Scientist: The target is a PadR-like family transcriptional regulator from Eubacteriales: MADFENQLKKGILSMLVLKLLKEKDMYGYEIIQKLEELSEGYHSLKEGTLYPMLYKFEDKGWVESYKVSFDEERKIPRKYYKITEHGKIEAFNQDMAWHILNEKTNKVLKYIDNKGGGNL

The starting binder is a nanobody, numbered sequentially along its chain: EVQLVESGGGLVQPGGSLRLSCAASGFTIRHFRIAWFRQAPGKEREGVSGIASELGSTYYADSVKGRFTISSDNAKNTVYLQMNSLRPEDTAVYYCARMIYFRRNSIPPELVEYWGKGTLVTVSS

Where does it sit?

Colleague: On a helical surface. The target's I89, F92, M96 and I100 offer nonpolar side chains, bordered by polar and charged residues including K19, N93, D95, H99, E103 and K104. All structures and outcomes here are computed predictions of the interface, not measurements.

Scientist: Each trial is compared with the parent, the best design so far. In the binder's CDR3, Y114 grazes the target's E103, K104 and K107. Is Y114F a help, a hindrance or neither?

Colleague: Neither, really, in the prediction. F114 only brushes K104. The hydroxyl seems to contribute little in this parent, which stays.

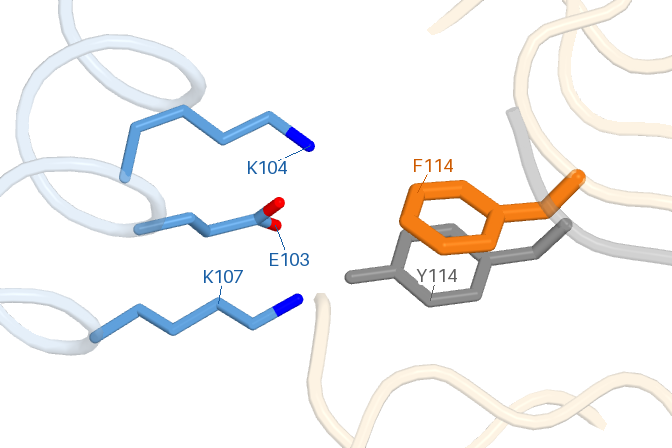
Y114F near the target's E103, K104 and K107, with the old side chain gray, the new one orange and target residues blue. These views use one predicted model apiece and draw its polar contacts as dashes; a bond that most other predictions lack is treated as absent in the text.

Scientist: The binder's F32, in CDR1, rests against the target's M96 and H99, and L55, in CDR2, against I89 and F92. Does F32Y/L55R undermine the parent?

Colleague: Yes, predicted binding is worse, and the variant has no reliable placement. Both mutations bring polar groups to largely nonpolar contacts, so either could be responsible.

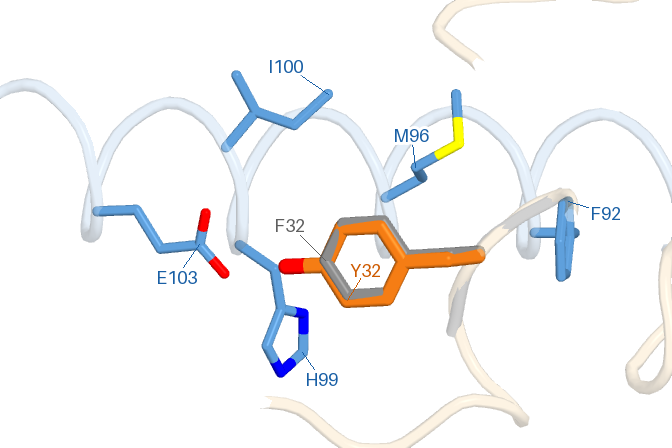
F32Y overlaid on the parent's pose, with the target's F92, M96, H99, I100 and E103.

Scientist: In CDR1, F27 skims the target's E103, while R33 lies against F92 and hydrogen-bonds to N93. Does F27Y/R33K improve binding?

Colleague: No, it is predicted to bind worse. Its position is uncertain, so contacts can't explain the drop or separate the mutations.

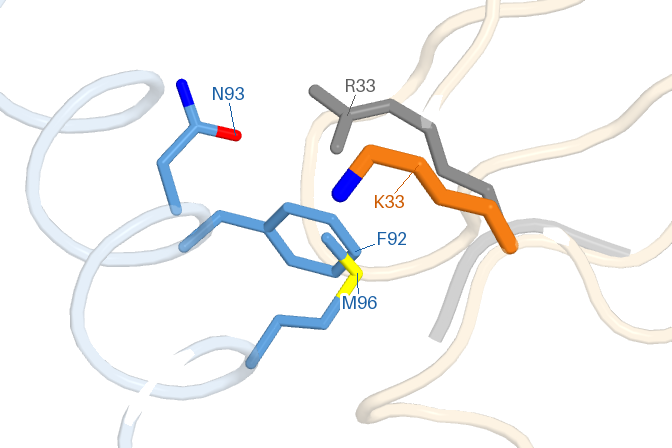
R33K overlaid on the parent's pose, with the target's F92, N93 and M96.

Scientist: The binder's H31 hydrogen-bonds to the target's D95 and touches H99, and R98, in CDR3, forms a salt bridge with E103. What would you anticipate from H31K/R98D?

Colleague: A decline in predicted binding, with no dependable pose. Aspartate at 98 would replace an attraction to E103 with repulsion, a plausible cause, though H31K may contribute.

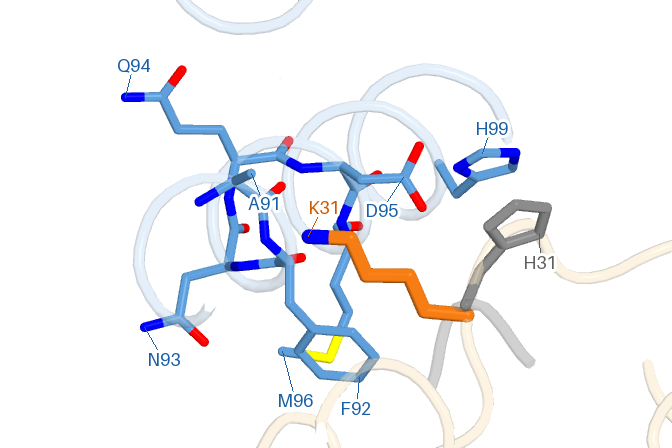
H31K overlaid on the parent's pose, with target residues including D95, M96 and H99.

Scientist: In CDR2, A52 contacts the target's F92, and L55 contacts both I89 and F92. Rate A52L/L55Y as positive, negative or null for affinity.

Colleague: Negative, by the prediction, and where it docks is unclear. Both side chains grow, which may overcrowd the space around F92.

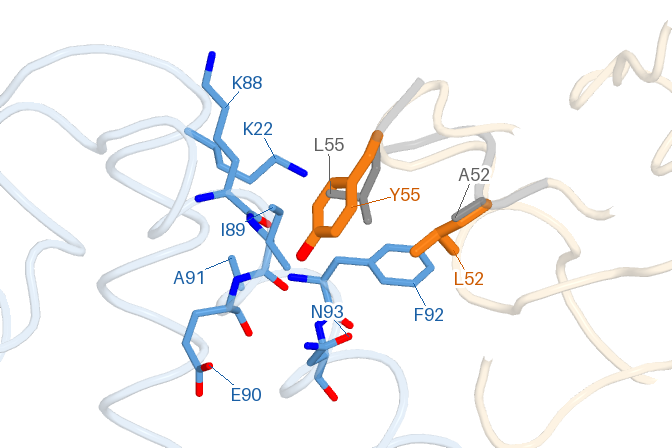
A52L/L55Y overlaid on the parent's pose, with target residues including K88, I89 and F92.

Scientist: In CDR3, the binder's I100 just reaches the target's M96. Its E113 forms a salt bridge with K104 but sits near the like-charged E103. What's your verdict on I100F/E113T?

Colleague: A predicted help, and this becomes the parent. The binder's F100 settles against the target's I100, while T113 makes no lasting contact. The larger ring may improve nonpolar packing, and threonine gives up an attraction and a repulsion together. Neither mutation can take the credit alone.

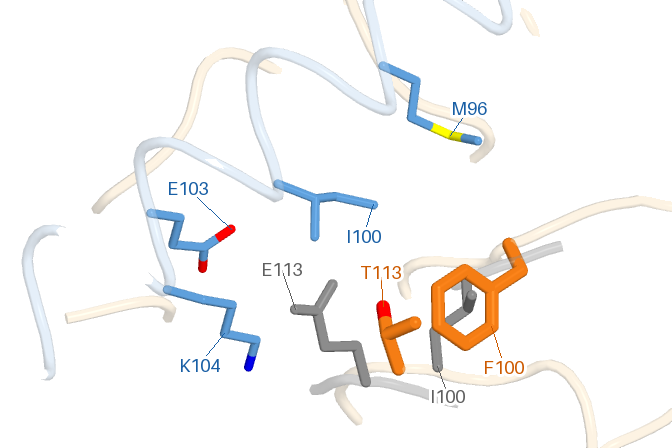
I100F/E113T with the target's M96, I100, E103 and K104.

Scientist: The binder's R33 still meets the target's F92 and N93, and R98 pairs with E103. Does R33N/R98Y undermine the new parent?

Colleague: Yes, the predicted loss is large, and no convincing pose emerges. Tyrosine cannot form a salt bridge with E103, which may matter, but the effect of R33N is mixed in.

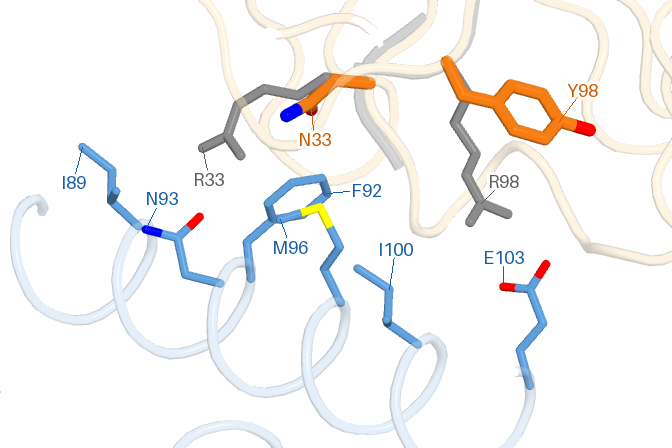
R33N/R98Y overlaid on the parent's pose, with target residues including F92, N93 and E103.

Scientist: The binder's F100 leans on the target's I100, and its neighbour Y101 has no consistent contact. Does F100W/Y101S bind better?

Colleague: No, predicted binding stays about the same, so the parent stands. W100 reaches the target's M96 as well as I100, S101 stays unengaged, and the binder's Y114 loses a hydrogen bond to K104. There seems to be room for a larger ring, with gains and losses perhaps cancelling.

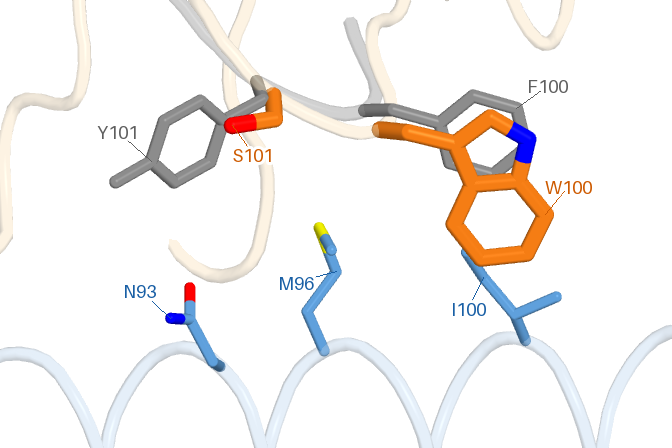
F100W/Y101S with the target's N93, M96 and I100.

Scientist: The binder's F32 now spans the target's M96, H99 and I100, and L55 covers I89 and F92. What would you expect from F32L/L55M?

Colleague: A steep decline in predicted binding, without a trustworthy pose. Both replacements are hydrophobic, so shape probably matters at one or both positions. Leucine lacks phenylalanine's broad face, and methionine is more flexible than leucine.

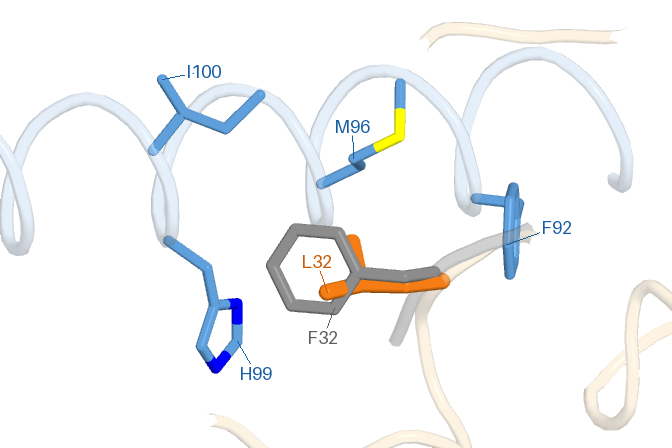
F32L overlaid on the parent's pose, with the target's F92, M96, H99 and I100.

Scientist: In this parent, CDR2's E54 lies against the target's F92, and R98 keeps its salt bridge with E103. How do you rate E54Q/R98K for affinity?

Colleague: Strongly negative, in the prediction, with the placement unresolved. Lysine keeps the charge but lacks arginine's reach and hydrogen-bonding geometry. Glutamine removes a charge near the target's K19 and K22, which formed salt bridges with E54 in the starting design. Either could be costly.

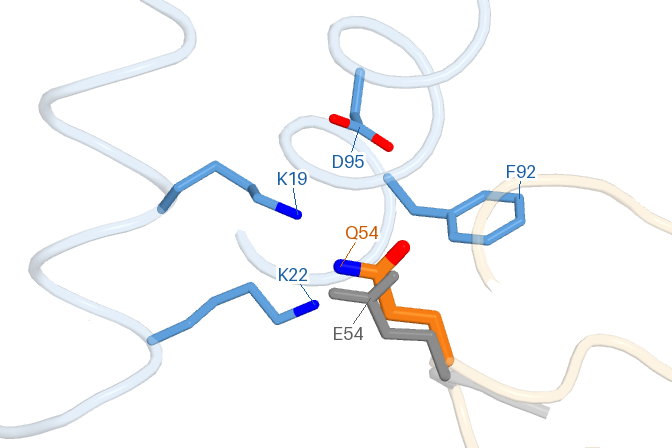
E54Q overlaid on the parent's pose, with the target's K19, K22, F92 and D95.

Scientist: The binder's H31 hydrogen-bonds to the target's D95 and touches H99, while E54 meets F92. Would H31K/E54G help, hinder or do neither?

Colleague: It hinders predicted binding. K31 forms a salt bridge with D95 and keeps the H99 contact, but approaches the positive K19. G54 only grazes K22 and F92. Repulsion and lost packing may outweigh the new salt bridge.

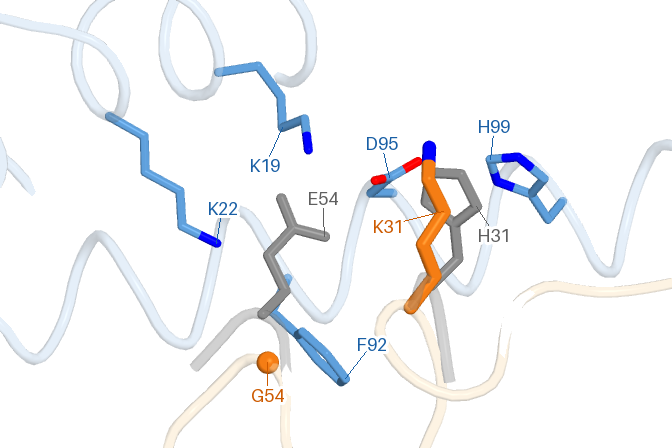
H31K/E54G with the target's K19, K22, F92, D95 and H99.

Scientist: Does R33A alone undermine the parent? That binder arginine lies against the target's F92 and hydrogen-bonds to N93.

Colleague: No, it builds on it, with a large predicted gain, and becomes the parent. A33 only lightly touches F92 and M96, but other binder residues move in: L55 reaches K88, Y101 meets N93 and F102 meets I89, although F100 loses the target's I100. Removing a bulky, charged side chain probably lets the loops settle closer. Lysine and asparagine here are both larger and more polar than alanine, and their trials include other mutations.

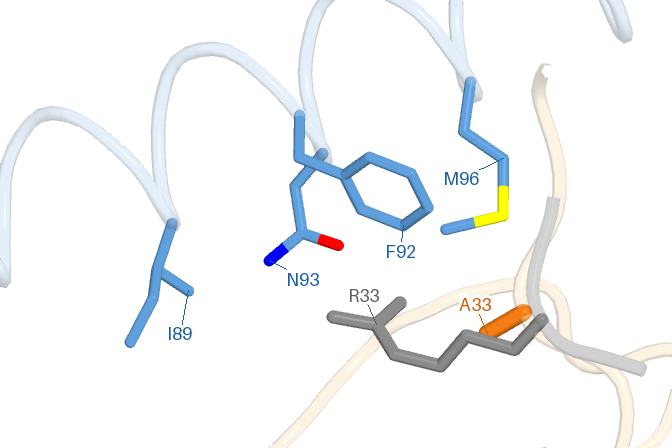
R33A with the target's I89, F92, N93 and M96.

Scientist: The binder's L55 now touches the target's K88, I89 and F92. Does L55I improve binding?

Colleague: No, it's predicted to be about level, so we keep leucine. I55 retains I89 and F92 but not K88, and the binder's F102 loses I89. A branched side chain of the same size apparently suffices.

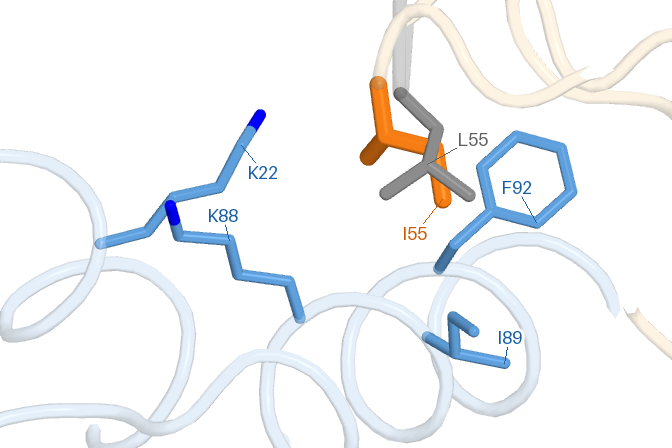
L55I with the target's K22, K88, I89 and F92.

Scientist: The binder's F32 sits against the target's M96, H99 and I100, and A52 against F92. What do you anticipate from F32W/A52M?

Colleague: A sharp decline in predicted binding, and no pose to rely on. Both residues grow at what may already be snug contacts, though I can't say which is to blame.

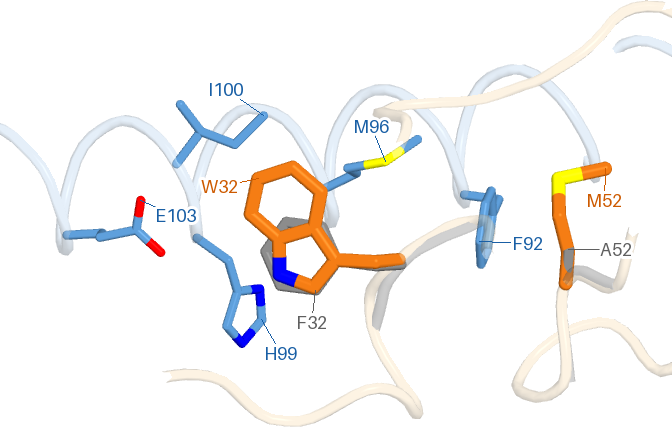
F32W overlaid on the parent's pose, with the target's F92, M96, H99, I100 and E103.

Scientist: In CDR3, neither L111 nor T113 holds a steady contact with the target. Is L111D/T113D positive, negative or null for affinity?

Colleague: Positive, as predicted, and it becomes the parent. D113 forms a salt bridge with the target's K104, despite lying near E103, while D111 stays out of contact. The binder's F100 regains the target's I100, F102 loses I89, and R98 comes near the like-charged K104. The salt bridge may help, but the starting glutamate has one too, so a shift in the loop or an indirect effect of D111 is also possible.

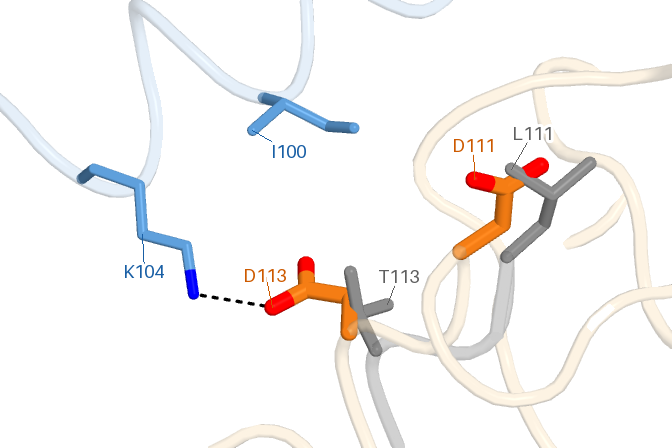
L111D/T113D with the target's I100 and K104.

Scientist: Which design is best overall?

Colleague: The one carrying R33A/I100F/L111D/E113D relative to the start: EVQLVESGGGLVQPGGSLRLSCAASGFTIRHFAIAWFRQAPGKEREGVSGIASELGSTYYADSVKGRFTISSDNAKNTVYLQMNSLRPEDTAVYYCARMFYFRRNSIPPEDVDYWGKGTLVTVSS

It is predicted to bind far better than the starting design, with moderate confidence in its modelled interface.

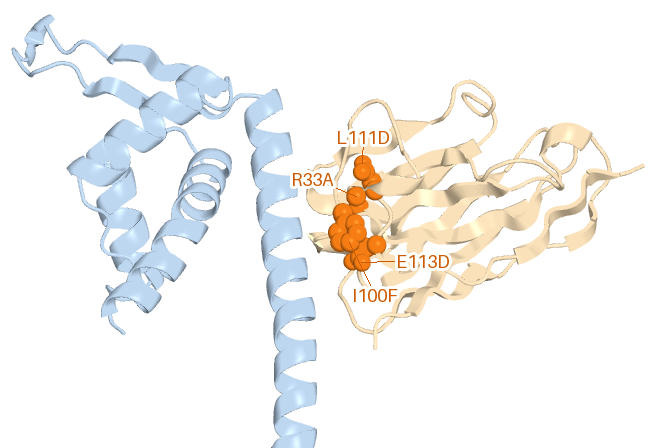
The whole final complex, with the target pale blue, the binder pale orange and side chains that differ from the start as orange spheres.

Scientist: So what does this target want from a binder?

Colleague: The predictions favor closely fitted nonpolar contacts. That means phenylalanine at binder position 32 against the target's M96, H99 and I100, alanine at 52 against F92, leucine or isoleucine at 55 against I89 and F92, and an aromatic ring at 100 against the target's I100. The clearest lesson is alanine at 33, which seems to make room for CDR3. In the final model, the binder's Y101, F102 and R104 meet the target's N93, F92 and I89, respectively.

Around that core, they favor matched polar partners: the binder's H31 with D95, E54 with K19, R98 with E103 and D113 with K104, with Y114 hydrogen-bonding to K104 and K107. They argue against extra bulk at 52 and against replacing F32, E54 or R98, though those warnings all rest on paired mutations.